Substitutions in a nanobody against GrlR

The target is GrlR, a bacterial negative regulator of type III secretion: MLEALWSVEFHAVGGHGPLNHGAGVVVFETDRIFGGDSRYFYTGNYTTSNGTVTAMLTSTHYAGPIESIIGPDKITTFQLAGKIEQQRITVSGYVVGKPNVMVNATLTRRAELP

The starting nanobody, numbered sequentially along its chain: QWQLVESGGGLVQAGGSLRLSCTASGFTFSKYNMGWYRQTAGNEREWVAFIVANGNLLYADSVKGRFTISRDNAKNTVYLQMNSLKPEDTAVYYCAAERLLNGEVITYWGQGTPVTVSS

Every structure and binding outcome here is computed rather than measured.

The first step is N33V, in the binder's CDR1, where Asn33 hydrogen-bonds to target Tyr94 and rests against target Val96. Should we expect worse binding than from the starting design, our baseline?

Prediction: Yes, far worse. The model finds no reliable pose. Valine cannot form a side-chain hydrogen bond, which may explain the loss.

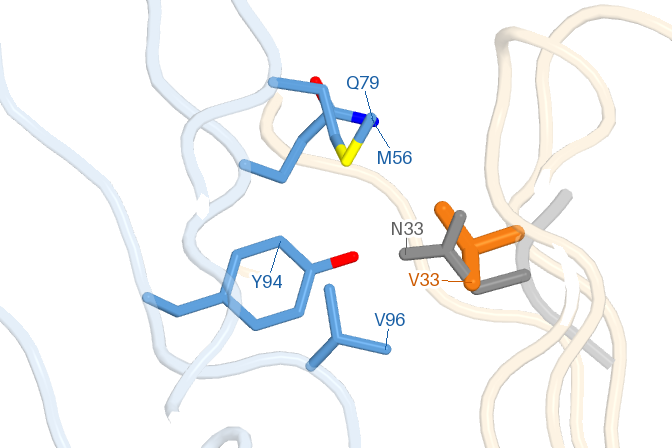
N33V near target Met56, Gln79, Tyr94 and Val96, with the old side chain gray, the new one orange and target residues blue. Only one of the repeated predictions is pictured each time, with dashes for its possible hydrogen bonds; the text follows the consensus of the predictions, so the two can differ.

N33Q+L100E lengthens that amide and replaces CDR3 Leu100, which lies across target Gln79, Leu80, Ala81, Gly93 and Tyr94. Does the pair make the modelled binder less effective?

Prediction: Yes, much less effective. Its placement becomes uncertain. Burying a charge where leucine sat is probably costly, though the longer amide could also be responsible.

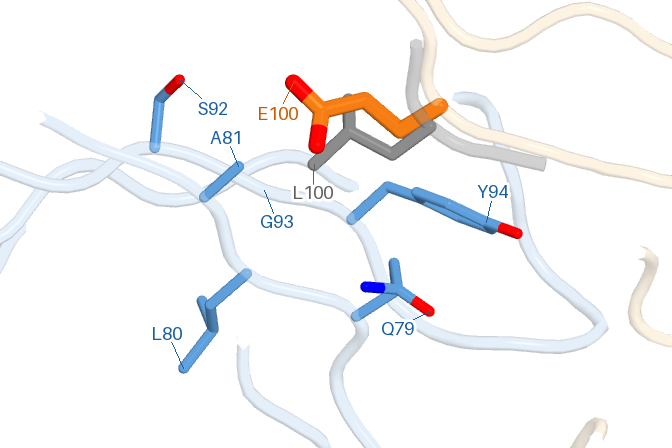
L100E overlaid on the baseline pose, near target Gln79, Leu80, Ala81 and Tyr94.

N33Y puts an aromatic ring where the binder's asparagine meets target Tyr94 and Val96. Is the computed binding tighter or looser?

Prediction: Far looser. No convincing complex emerges. With valine and tyrosine both unfavorable, this position seems to need a compact polar group.

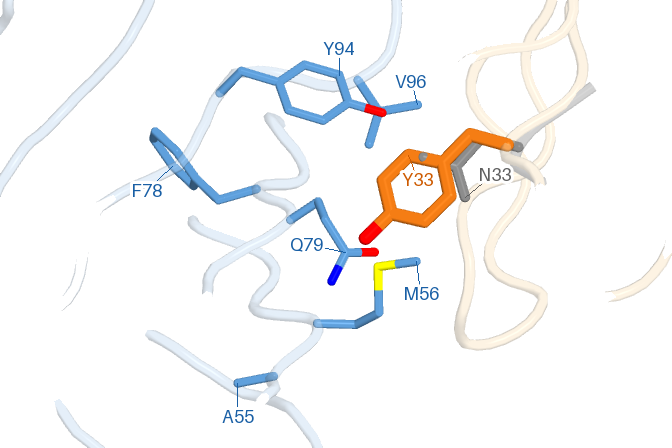
N33Y overlaid on the baseline pose, near target Met56, Gln79, Tyr94 and Val96.

E98M+L100A changes two CDR3 residues. Glu98 touches target Tyr94 and Pro99 and hydrogen-bonds to the target's Gly97 backbone, while Leu100 covers the neighboring strands. Does this raise, lower or preserve predicted binding?

Prediction: It lowers it sharply. The pose is unresolved. Methionine lacks the carboxylate and alanine removes most of leucine's nonpolar surface, so either could be to blame.

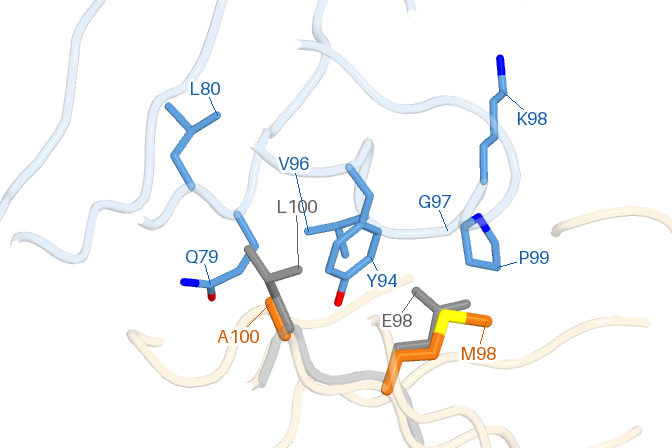
E98M+L100A overlaid on the baseline pose, near target Gln79, Tyr94, Gly97 and Pro99.

N33G+N56M removes the binder side chain that bonds to target Tyr94 and replaces CDR2 Asn56, which only grazes target Thr58. Is the variant expected to lose affinity?

Prediction: Yes, a great deal. There is no dependable pose to inspect. Losing Asn33 would fit the earlier steps, but the methionine's effect cannot be separated.

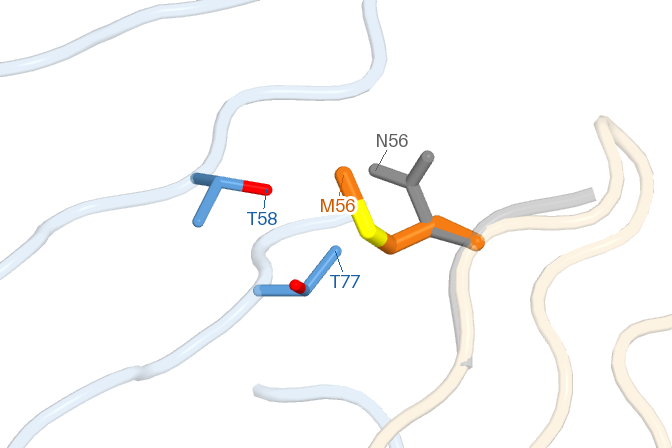
N56M overlaid on the baseline pose, near target Thr58 and Thr77.

V105F enlarges a CDR3 valine that sits against target Tyr94 and Met102. Does it make the binder bind better in the model?

Prediction: No, it binds far worse. The nanobody cannot be placed with confidence. Both residues are hydrophobic, so the ring may simply be too large for the space.

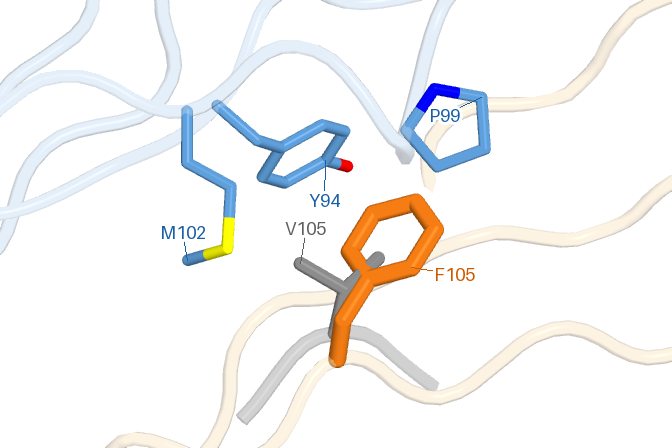
V105F overlaid on the baseline pose, near target Tyr94, Pro99 and Met102.

V52I+E98Y alters CDR2 Val52, which contacts target Met56, and binder Glu98, which bonds to the target's Gly97 backbone. Should we expect worse binding than the baseline's?

Prediction: Yes, much worse. No clear binding mode appears. A bulky ring replacing the carboxylate is the more drastic change, but isoleucine may contribute.

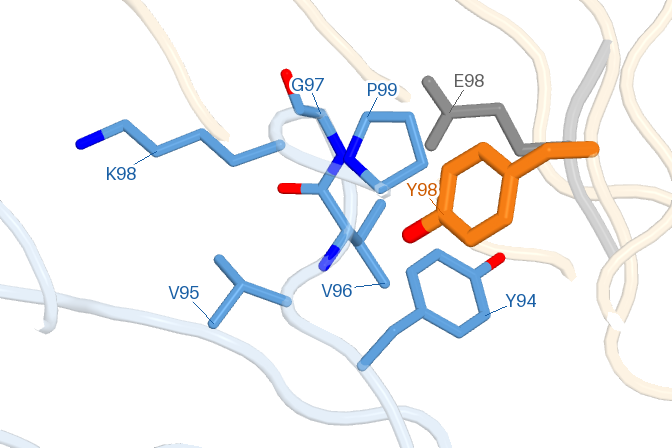
E98Y overlaid on the baseline pose, near target Tyr94, Gly97 and Pro99.

V52L+T107V replaces the binder valine beside target Met56 and CDR3 Thr107, which just brushes target Pro99. Do these substitutions leave the modelled binder less effective?

Prediction: No, far more effective, and the pair becomes the baseline. Leu52 keeps target Met56 and reaches Val96 in this pose, while Val107 settles against target Pro99. Leucine's longer reach and the exchange of a hydroxyl for a methyl plausibly improve the nonpolar fit, though neither can be credited alone.

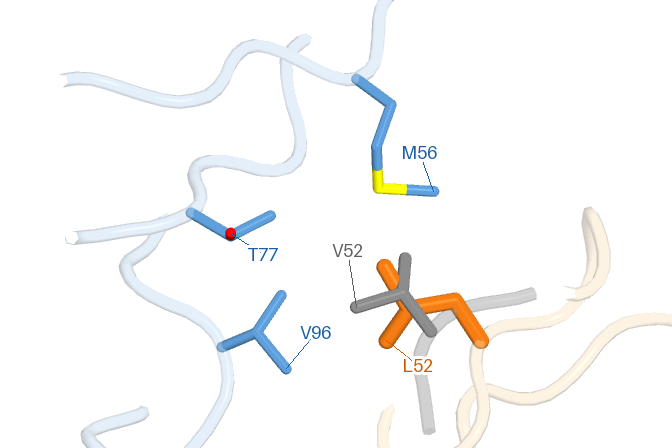
V52L near target Met56, Thr77 and Val96.

L58T+E98R shortens CDR2 Leu58, which lies against target Thr77 and Val96, and reverses the charge of the binder glutamate facing target Gly97. Would you expect tighter or looser binding?

Prediction: Much looser. The model settles on no trustworthy pose. Threonine offers less hydrophobic surface, and arginine cannot accept a hydrogen bond as glutamate does. Either may matter.

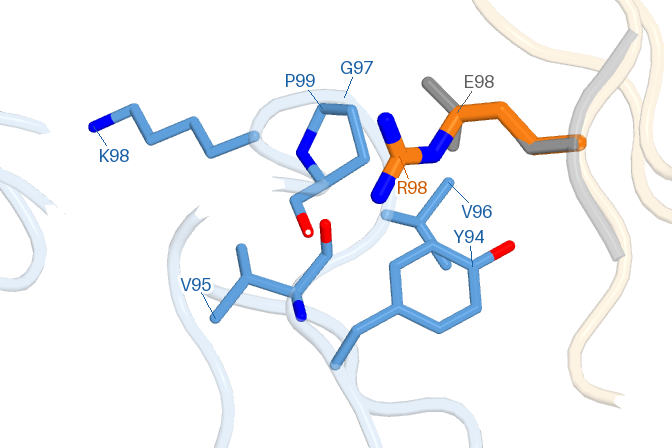
E98R overlaid on the baseline pose, near target Tyr94, Gly97, Lys98 and Pro99.

L58M changes only that binder leucine beside target Thr77 and Val96. Is computed binding raised, lowered or preserved?

Prediction: It is raised, and Met58 joins Leu52 and Val107 in the baseline. Methionine touches the same target residues, so the contacts do not explain the gain. Its flexible, unbranched chain may fit them more comfortably.

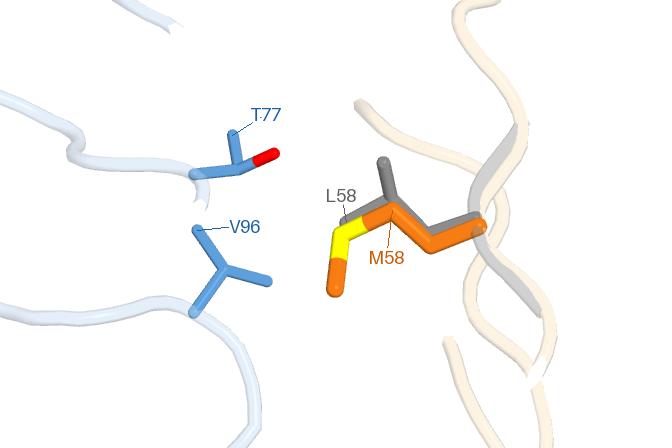
L58M near target Thr77 and Val96.

K31D+E98H replaces CDR1 Lys31, which has no lasting target contact, and binder Glu98, which now hydrogen-bonds to target Tyr94 as well as the Gly97 backbone. Does this variant lose predicted affinity?

Prediction: Yes, heavily. Its pose is unreliable. Histidine probably cannot reproduce glutamate's bonds, although the charge reversal at position 31 could act at a distance.

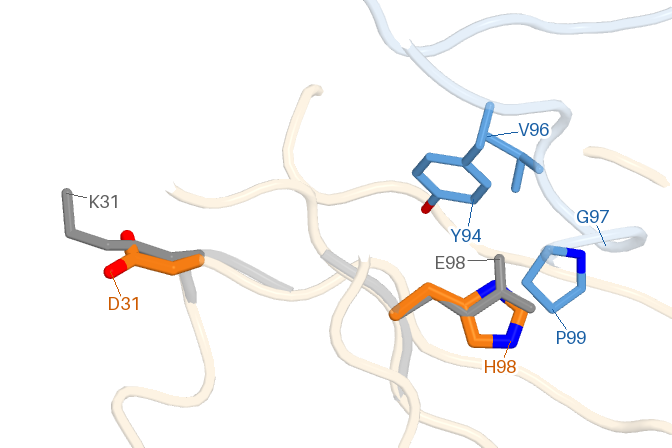
K31D+E98H overlaid on the baseline pose, with target Tyr94, Val96, Gly97 and Pro99.

F50H changes the CDR2 phenylalanine that covers target Val96 and Gly97. Does modelled binding improve?

Prediction: No, it is far worse. His50 keeps target Val96 but loses Gly97, and binder Glu98 loses its bond to that glycine's backbone. The smaller, more polar ring seems to support this target loop poorly.

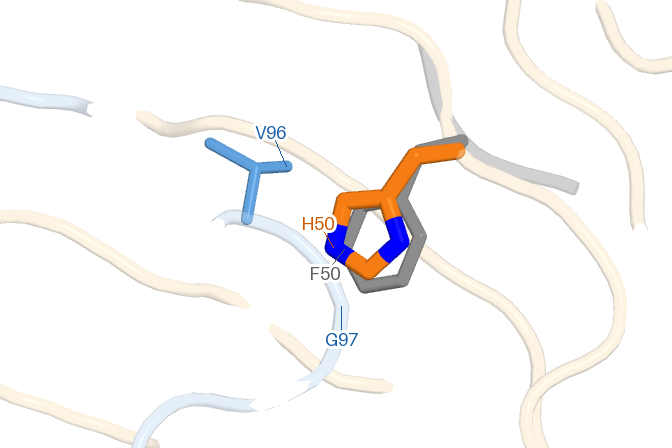
F50H near target Val96 and Gly97.

M58E+E98D puts a charge on the binder where methionine meets target Thr77 and Val96, and shortens the glutamate bonded to target Tyr94 and Gly97. Is it expected to bind worse than the baseline?

Prediction: Yes, far worse. The complex cannot be modelled confidently. Glu58 may be poorly suited to a largely nonpolar contact, and Asp98 may fall short of its partners despite keeping the charge.

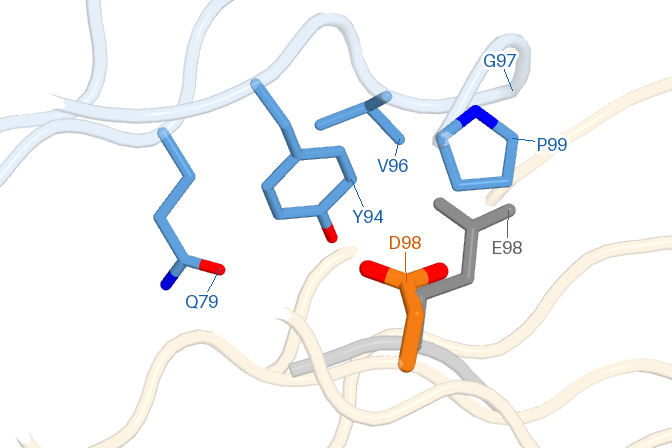
E98D overlaid on the baseline pose, near target Tyr94, Gly97 and Pro99.

L52D exchanges the binder leucine against target Met56 for an acid of similar shape. Does that render the binder less effective in the model?

Prediction: Yes, far less effective. The pose shifts, leaving Asp52 only skimming target Met56 and Gln79. Binder Asn33 loses a hydrogen bond to target Gln79, while target Gly97 loses its backbone bond with binder Tyr37 and its contact with binder Phe50. A charge beside methionine apparently unsettles the wider interface.

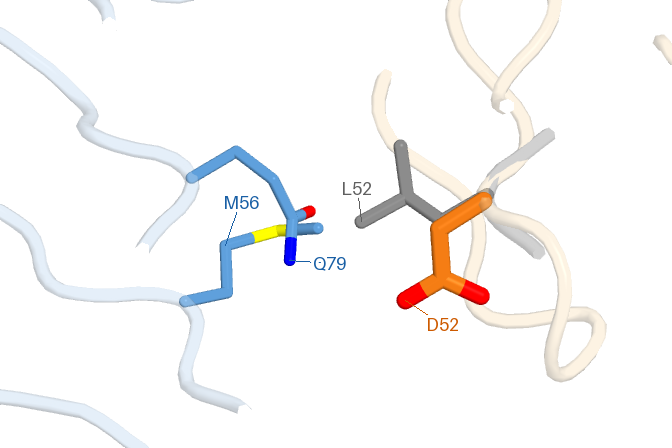
L52D near target Met56 and Gln79, with the old binder overlaid on the new pose.

L52Y+L100F swaps aromatic rings for two binder leucines, one against target Met56 and the other across the strands bearing target Gln79 and Tyr94. Is predicted binding tighter or looser?

Prediction: Far looser. No well-defined pose results. One or both rings may crowd a surface that accommodates leucine.

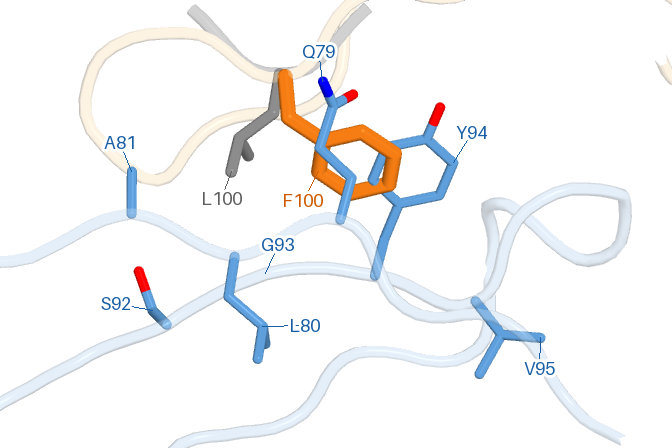
L100F overlaid on the baseline pose, near target Gln79, Leu80, Ala81 and Tyr94.

L52Q+R99G replaces the binder leucine beside target Met56 and CDR3 Arg99, which lightly touches target Gln79 and Tyr94. Does this raise, lower or preserve computed binding?

Prediction: It lowers it. Gln52 keeps target Met56 and hydrogen-bonds to Gln79, while Gly99 makes no steady contact. Binder Trp47 and Phe50 gain contacts with target Val96 and Met56, respectively, but binder Asn33, Tyr37 and Phe50 suffer the same losses as with L52D. The new contacts seem not to compensate, and glycine may also loosen CDR3.

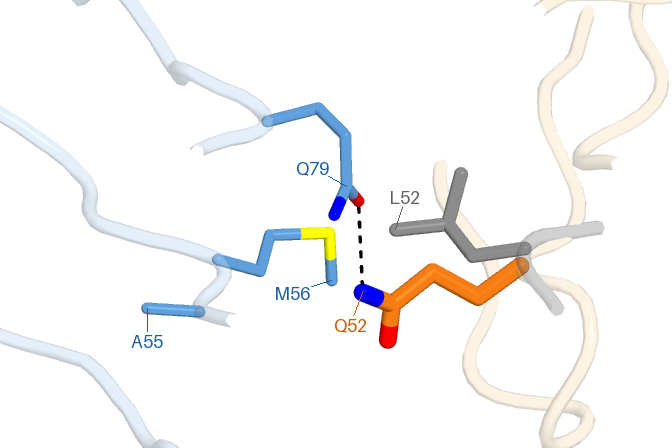
L52Q near target Ala55, Met56 and Gln79, with the old binder overlaid on the new pose.

F50T removes the binder's ring over target Val96 and Gly97. Is affinity expected to fall?

Prediction: Yes, steeply. Thr50 retains only target Val96. Binder Tyr37 and Glu98 lose their bonds to the target's Gly97 backbone, and Glu98 also loses its bond to target Tyr94. Together with F50H, this suggests that the phenyl ring keeps nearby hydrogen bonds aligned.

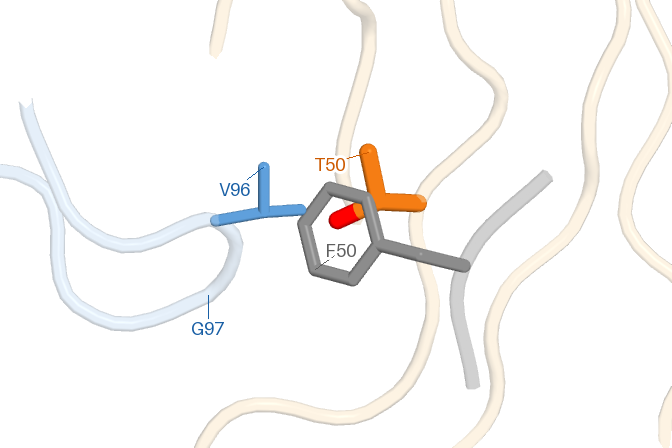
F50T near target Val96 and Gly97.

N54D adds a charge at CDR2 Asn54, which makes only glancing contact with target Asn45 and Met56. Does the modelled binder bind better?

Prediction: No, it binds worse. Asp54 grazes the same residues, so the contacts leave the decline unexplained.

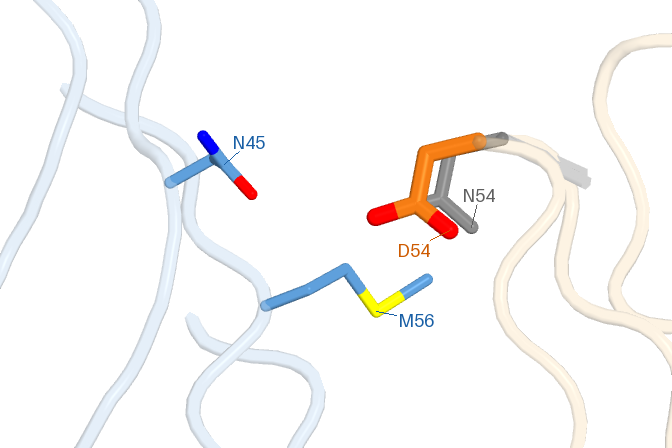
N54D near target Asn45 and Met56.

The best design overall carries V52L+L58M+T107V and is predicted to bind far better than the start, in a confidently modelled pose: QWQLVESGGGLVQAGGSLRLSCTASGFTFSKYNMGWYRQTAGNEREWVAFILANGNLMYADSVKGRFTISRDNAKNTVYLQMNSLKPEDTAVYYCAAERLLNGEVIVYWGQGTPVTVSS

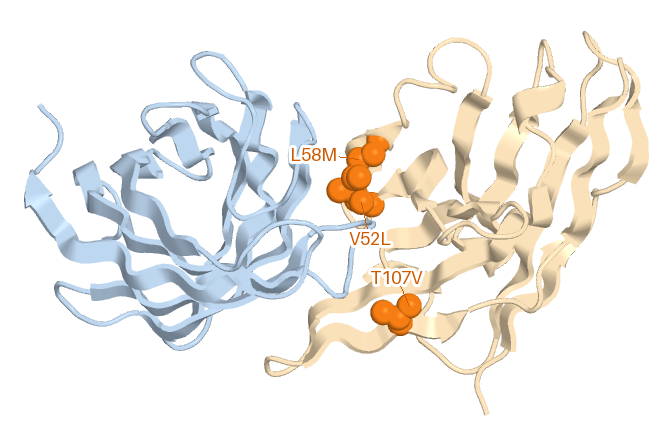
The whole final complex, with the target pale blue, the binder pale orange and the side chains of V52L+L58M+T107V as orange spheres.

Against GrlR, the predictions favor nonpolar side chains of well-matched size. On the binder, these are Leu52 against target Met56, Met58 against target Thr77 and Val96, and Val107 against target Pro99. Binder Leu100 spans the strands around target Gln79 and Tyr94, and the small Val105 meets target Tyr94 and Met102. Binder Phe50 covers target Val96 and Gly97, with framework Tyr37 and Trp47 also surrounding that glycine.

They also favor keeping the hydrogen bonds of binder Asn33 with target Gln79 and Tyr94, binder Tyr37 with the target's Gly97 backbone, and binder Glu98 with target Tyr94 and Gly97. The case for Glu98 and Leu100 is less direct, since neither is ever changed alone.

The predictions argue against replacing binder Asn33, shrinking Phe50, placing an acid at position 52 or 54, or putting a bulky ring at 105. An added contact is not enough by itself: the favored variants refine hydrophobic fit while keeping these side-chain hydrogen bonds.